# Fitting a minibinder to an Erysipelotrichia nucleotide kinase

The chemical problem at this site on an Erysipelotrichia nucleotide kinase was that aromatic and aliphatic side chains lay right beside charged ones. A binder had to cover the greasy surface while leaving those charges with either a partner or access to water. All structures and changes in binding described here came from computation, not experiment.

Target sequence: MVKIITGKVNAGKTTTLLKTYRLDRKGDGFAAIKKMNGNEVYGYNMFHLSNDNIIPWMVHQKYFLRDFTKTGKFGPFYLNLDLLAMLESIIDELIAQRISPIYLDEVGVLEINGGGYHNILKKLLSSGLDLVITVRDDLVKPVASHFDIKDYELVQVQGEE

Starting binder, 63 residues: MTLEEMSDEYKAVDEFSLEELKALQARVEYINANSDFDEEQSFRMFELLVLIGVKIKEKEAAQ

Predicted starting complex, target first:
């Protein structure tokens, strides 16, 4: 079963994903926590749900000071590629242990382009585990089409209510 | 053409031919190069160009 939590930017998708995890008391996964510098996006930290570990994931190019040893780029953001390798290893172990559901936050254009969670999501979709993902409302159809997700539950989040 | 209008056109791209996708790509590239977008708008334009490019590759691979 795939559940897609959707809504506009800042509608509360990450909060809803975290609440779902805490109420379910099962599974594991990763949330993307936005880090601000005043009114501007500094970057994103990755939050590991089962152990509360926080690792820098993305840093906006205007603030980047060679923060990552292996570095990718997506638009104005530099990406921590060592983190992606670590996440893939964690996901392999979760699949082997049949830990379910798996939570992935902020699945979108980066993944459609073959980066970020792309390979992890393909593995999870073929694993038979349940998935909970967050996807921006305009990206639900592109994501479902790219990953061939034919059967999913949609949860709409409205940020102003 | 606004960013919102370009994003709305993208929603229908599954029905576009390869020629229509390439025409859309060229139009979005032209607008991006000739507009004074703020940082958020520029990122949304970047995302749109990535998505169109992925769709073009998919159509080419299916030939």
């Amino acid at each position: 079963m795939v559940k897609i939590i959707t809504g506009k930017v800042n509608a509360g998708k990450t909060t809803t994903l975290l609440k779902t995890y805490r109420l379910d008391r099962k599974g594991d996964g990763f949330a993307a926590i936005k880090k601000m510098n005043g009114n501007e996006v500094y970057g994103y930290n990755m939050f590991h749900l089962s152990n509360d570990n926080i690792i820098p994931w993305m840093v906006h190019q205007k603030y980047f000071l060679r923060d990552f040893t292996k570095t990718g780029k997506f638009g104005p953001f530099y990406l921590n590629l060592d983190l992606l390798a670590m996440l893939e290893s964690i996901i392999d172990e979760l699949i082997a242990q049949r830990i379910s559901p798996i939570y992935l936050d902020e699945v979108g254009v980066l993944e459609i382009n073959g980066g970020g969670y792309h390979n992890i999501l393909k593995k999870l979709l073929s694993s038979g585990l349940d998935l909970v993902i967050t996807v921006r409302d305009d990206l639900v159809k592109p994501v479902a089409s790219h990953f061939d997700i034919k059967d999913y539950e949609l949860v709409q989040v409205q940020g102003e209510e | 053409m606004t960013l919102e209008e370009m994003s709305d056109e993208y929603k229908a791209v599954d029905e576009f031919s390869l020629e229509e996708l390439k025409a859309l790509q060229a139009r979005v590239e032209y607008i991006n190069a000739n507009s004074d977008f703020d940082e958020e708008q520029s990122f949304r334009m970047f995302e749109l160009l990535v998505l169109i490019g992925v769709k073009i590759k998919e159509k080419e691979a299916a030939q």

The starting design met the target through its third helix. Each mutant was built on, and compared with, the best design so far, called the reference. Mutations always refer to the binder.

## Helix 3, facing Arg136 and His60

Modelling placed E47A+L51Y far below the reference. The binder's Glu47 had formed a salt bridge with target Arg136 and rested against Val109, while its Leu51 had touched target Val109 and Ile112. The mutant had no reliable bound arrangement, so lost charge pairing could not be separated from added bulk.

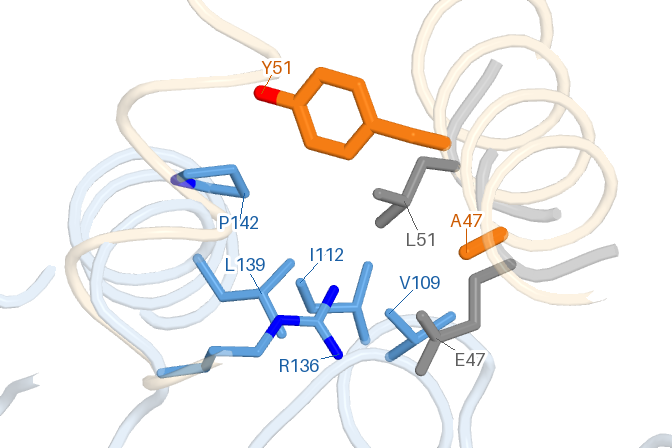
E47A+L51Y laid onto the earlier pose near Val109, Ile112 and Arg136, with old side chains gray, new ones orange and target residues blue. Each close-up shows one of several predicted models, with close polar atoms joined by dashes; the text follows the consensus of the predictions, so the two can differ.

The predicted effect of E47I was strongly unfavorable, again without a trustworthy pose. Isoleucine might have suited target Val109 but could not pair with Arg136, suggesting that hydrophobic contact alone was insufficient here.

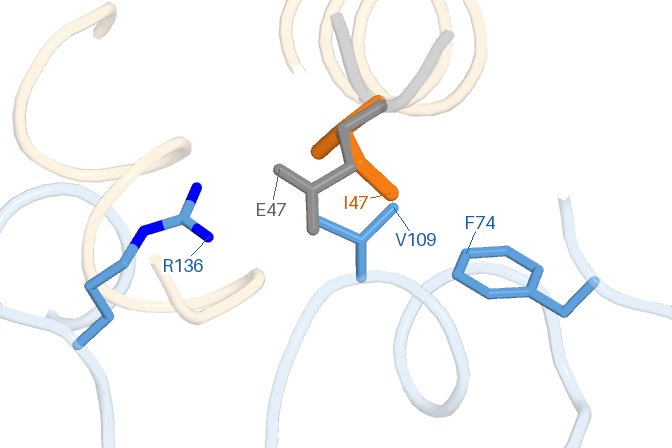
E47I laid onto the earlier pose beside target Phe74, Val109 and Arg136.

Binding after E47D was computed to be much worse, and the binder's placement remained uncertain. Aspartate kept the charge but was one methylene shorter, so reaching target Arg136 while lying against Val109 probably required glutamate's length.

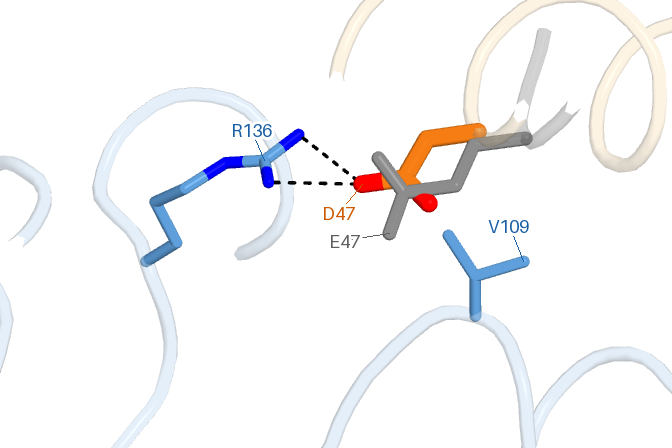
E47D with target Val109 and Arg136.

Swapped into the reference, E39I severely impaired predicted binding. The binder's Glu39 had a hydrogen bond to target His60 and a salt bridge to Lys62, whereas isoleucine merely leaned on target Glu40 and His60. Binder Phe43 gained target Phe77, but binder Glu58 lost its hydrogen bond to target His146. A branched hydrocarbon may have been an awkward neighbour for this polar patch.

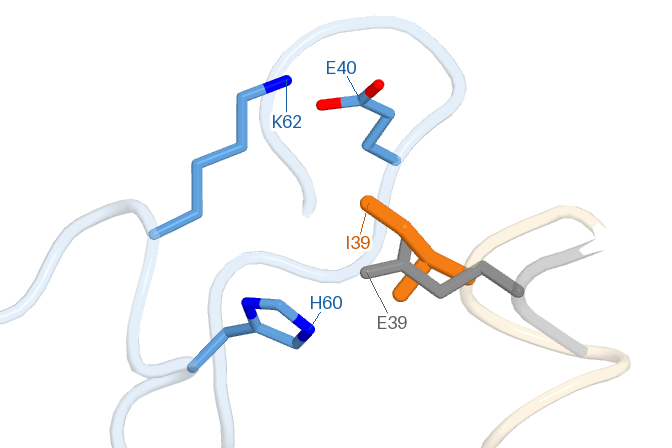
E39I with target Glu40, His60 and Lys62.

## Helix 1 and the length of helix 3

The calculation put K11Q above the reference, and it was carried forward. Lys11 on helix 1 had no persistent target contact. Glutamine hydrogen-bonded to the backbone of target Asp138, and its own backbone bonded to target Lys141. A neutral amide plausibly approached that lysine more easily than another positive charge could.

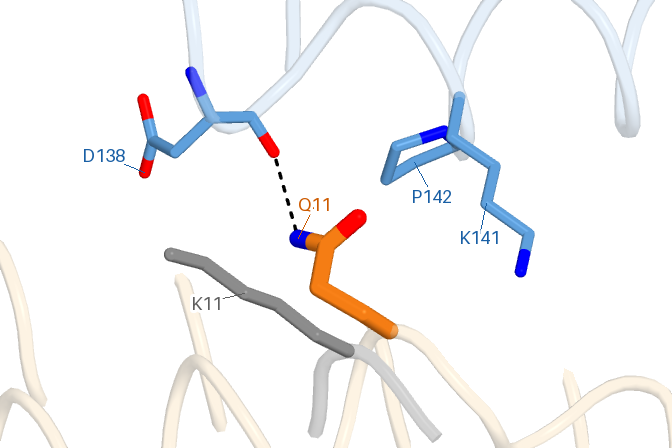
K11Q with target Asp138, Lys141 and Pro142.

L51F had a favorable predicted effect and joined the reference. Leucine had touched target Val109 and Ile112, while the ring covered Ile112 and Pro142. Binder Ser7 now touched and hydrogen-bonded to target Asp138, and binder Tyr10 reached Val109. These gains apparently outweighed two lost hydrogen bonds, from the binder's Gln11 backbone to Lys141 and from its Glu58 to His146.

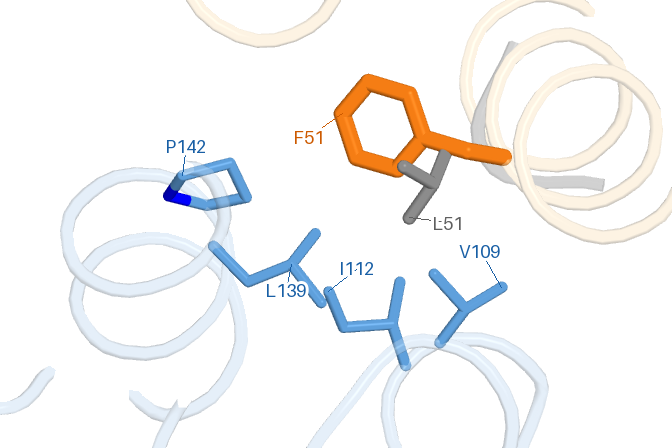
L51F with target Val109, Ile112, Leu139 and Pro142.

Binding after F51L+E58K was predicted to be far worse. The restored leucine returned to target Val109 and Ile112, and the contacts just gained by binder Ser7 and Tyr10 disappeared. Glu58 had only grazed target His146, and lysine found no lasting partner. Undoing the earlier gain probably cost something, though the charge reversal could also have contributed.

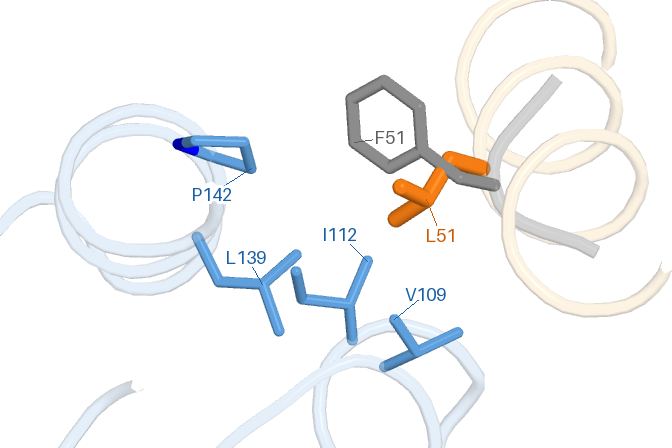
The F51L mutation of this pair, with target Val109, Ile112, Leu139 and Pro142.

In the model, F43V+R44Y sharply weakened binding. The binder's Phe43 had spanned target Phe74, Pro76 and Phe77, but valine reached only Pro76. At position 44, tyrosine still lay against target Arg136 and replaced arginine's salt bridge to Asp138 with a hydrogen bond. Binder Glu39 also lost its salt bridge to target Lys62. Either mutation, or both, could have been responsible.

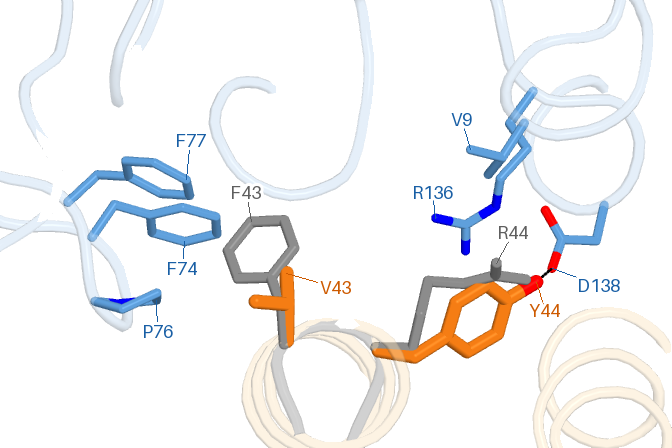
F43V+R44Y with target Phe74, Pro76, Phe77, Arg136 and Asp138.

Y10M+F51L came out above the reference in predicted binding and replaced it. Tyr10 had touched target Val109, Asp138, Leu139 and Pro142, whereas methionine touched only Leu139. This time Leu51 kept the ring's partners, Ile112 and Pro142. Binder Val13 gained target Pro142, and binder Gln11 settled against Asp138, now bonding backbone to backbone in place of its earlier hydrogen bond. The binder's Arg44 lost its salt bridge to Asp138, and its Glu47 lost contact with target Phe74.

With leucine restored, this mutant differed from the earlier K11Q design only by Y10M, which tied the advance over that design to methionine. Its slimmer, flexible chain may have let helix 1 sit more comfortably.

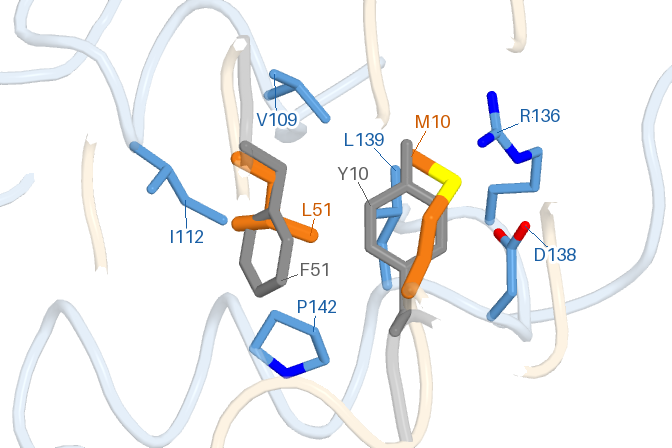
Y10M+F51L with target Ile112, Asp138, Leu139 and Pro142.

## Helix 2 and the surroundings of Arg136

The computed effect of E29Q was neutral, and the reference stayed. Neither side chain at this helix 2 position kept in touch with the target, so the charge probably had little to influence.

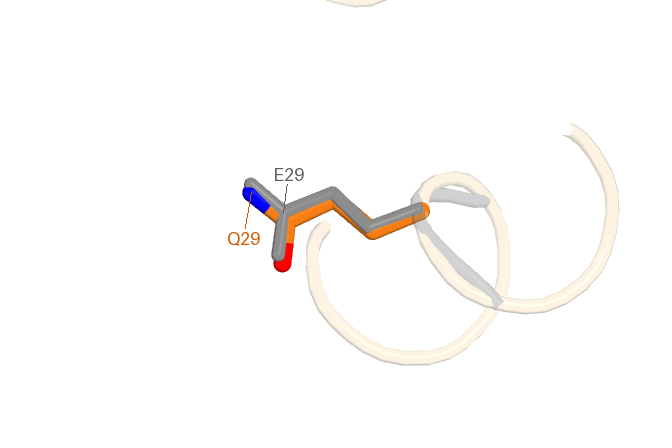
E29Q, with no target residue close enough to draw.

Predicted binding after R44Y alone was on par with the reference, so it was not kept. Tyrosine preserved the contact with target Arg136 and removed a close pairing of positive charges, while binder Glu47 regained target Phe74. This cast suspicion on valine in F43V+R44Y, although Arg44 had still held a salt bridge in that earlier reference.

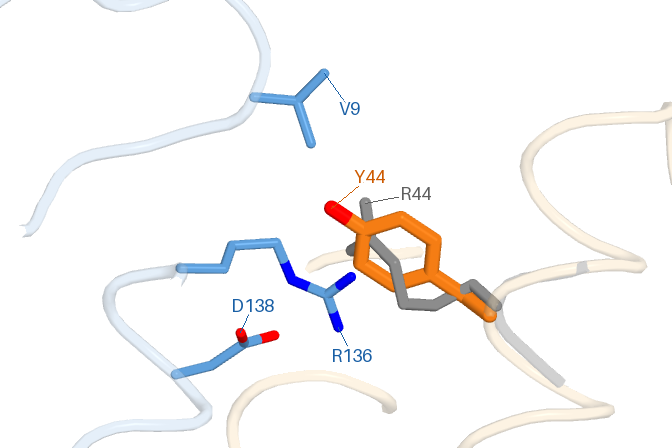
R44Y with target Val9, Arg136 and Asp138.

Introducing N32K did not appreciably alter modelled binding, and it was set aside. Neither asparagine nor lysine engaged the target from helix 2. The backbone hydrogen bond between binder Gln11 and target Asp138 dropped out without evident cost.

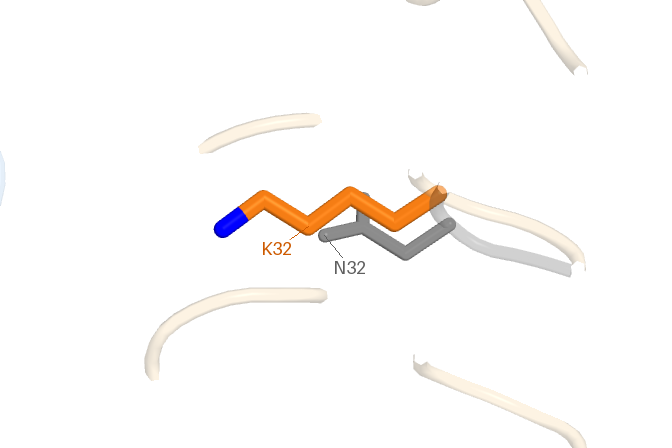
N32K, with no target residue near enough to show.

The prediction placed E47Y far below the reference, with no convincing docked structure. Tyrosine gave up the salt bridge to target Arg136 and put a large ring beside Val109. As with the other replacements here, it seemed that glutamate's combination of charge and reach was missing.

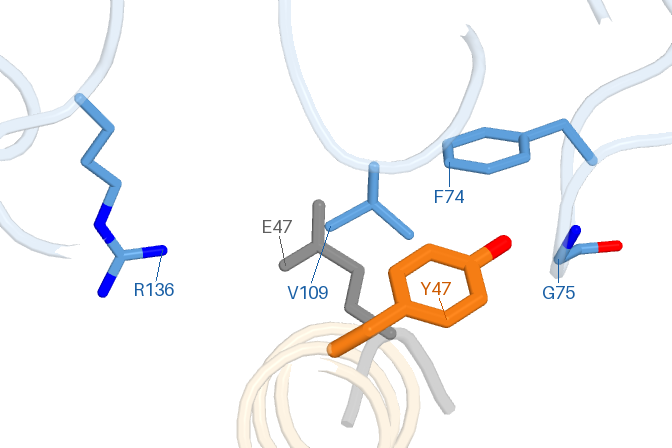
E47Y with target Phe74, Gly75, Val109 and Arg136.

## The helical rim and the aromatic patch

D14T was neutral for predicted binding and was not adopted. Aspartate's hydrogen bond to target Ser145 gave way to threonine resting on Pro142 and Ser145, and binder Lys55 took up a hydrogen bond to that serine. Binder Val13 lost Pro142, and binder Gln11 lost its backbone bond to Asp138. The exchanges appeared to cancel.

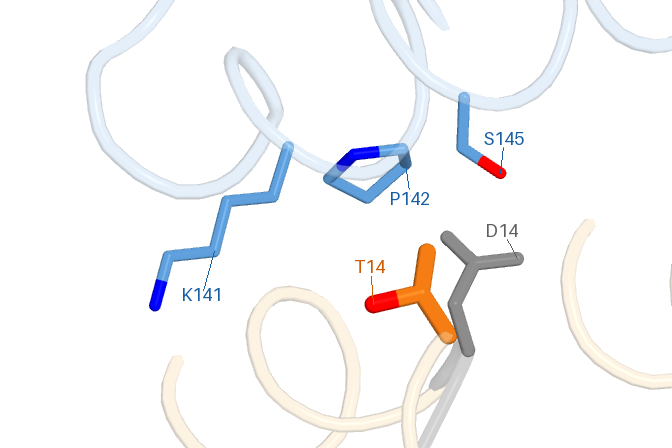
D14T with target Lys141, Pro142 and Ser145.

Binding after F43L was expected to match the reference, which kept phenylalanine. Leucine retained target Pro76 but lost Phe74 and Phe77. Valine had done the same, so these contacts did not explain the contrast with F43V+R44Y. Leucine's greater size and better helix propensity might have mattered.

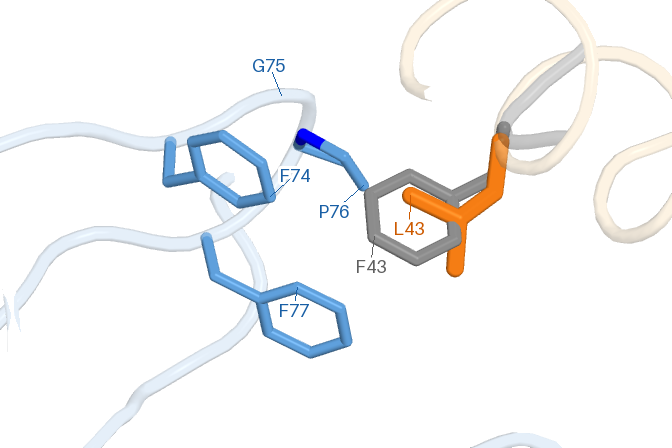
F43L with target Phe74, Gly75, Pro76 and Phe77.

Swapped into the reference, E39A left predicted binding about the same and was dropped. Alanine gave up the hydrogen bond to target His60 and made no steady contact. The penalty for E39I therefore may have reflected isoleucine's shape, or the Lys62 salt bridge, which the present reference already lacked.

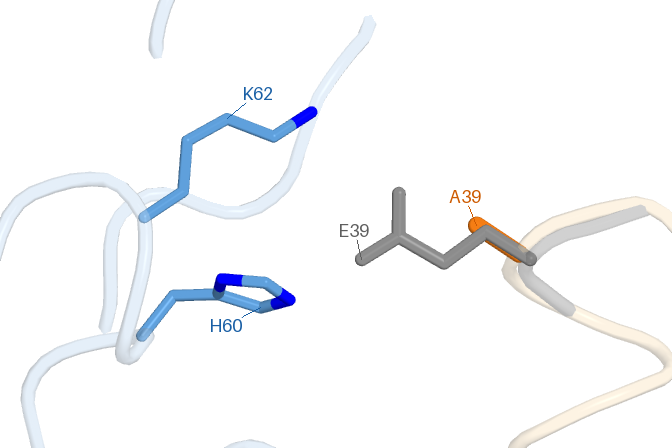
E39A with target His60 and Lys62.

Modelling put V13I level with the reference, so valine remained. Both side chains rested on target Pro142, and the extra carbon found no new partner.

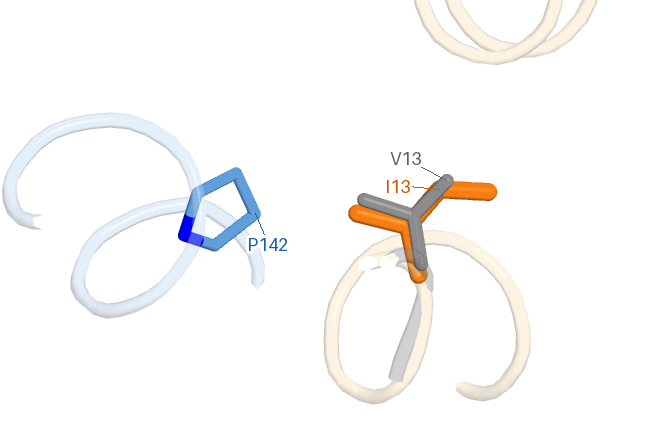
V13I with target Pro142.

The predicted effect of E58S was neutral, leaving the reference in place. Glutamate had hydrogen-bonded to target His146, while serine made no stable contact. That peripheral bond was probably worth little in competition with water.

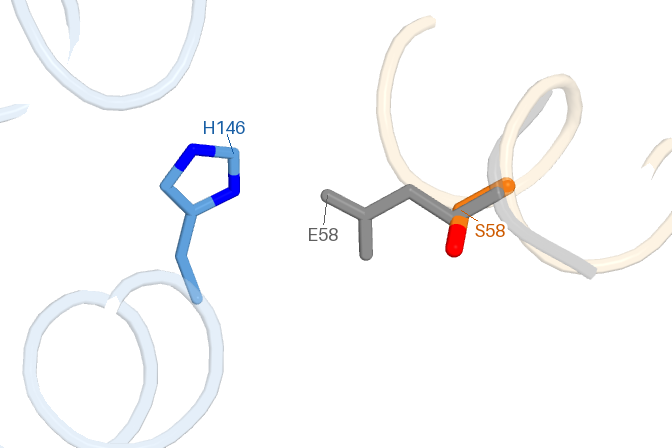
E58S with target His146.

## What this target wants from a binder

The best design carried Y10M+K11Q and was predicted to bind far better than the start, with a confidently modelled interface.

Final binder: MTLEEMSDEMQAVDEFSLEELKALQARVEYINANSDFDEEQSFRMFELLVLIGVKIKEKEAAQ

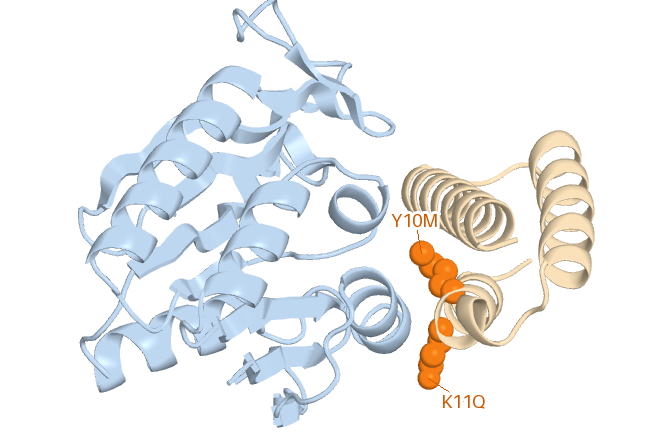
The final complex, with the target pale blue, the binder pale orange and the side chains that differ from the start as orange spheres.

Above all, the predictions favored glutamate at binder position 47, paired with target Arg136 and lying against Val109. Shorter, aliphatic and aromatic replacements all fared badly. Around it, binder Phe43 and Phe46 covered the target's Phe74 to Phe77 stretch, while binder Val50, Leu51 and Val54 covered Val109, Ile112, Asn113 and Pro142. Positions 46, 50 and 54 were never varied. Position 43 accepted leucine, and position 51 suited phenylalanine alongside Tyr10 or leucine alongside Met10.

On helix 1, the predictions favored flexible, hydrophobic Met10 against target Leu139 and neutral, polar Gln11 beside Asp138. Binder positions 13, 14, 29, 32 and 44 tolerated the single mutations tried, as did 39 and 58 when given small side chains. Besides replacing Glu47, the predictions argued against isoleucine at 39, and for caution with valine at 43 and lysine at 58, each seen only in a double mutant.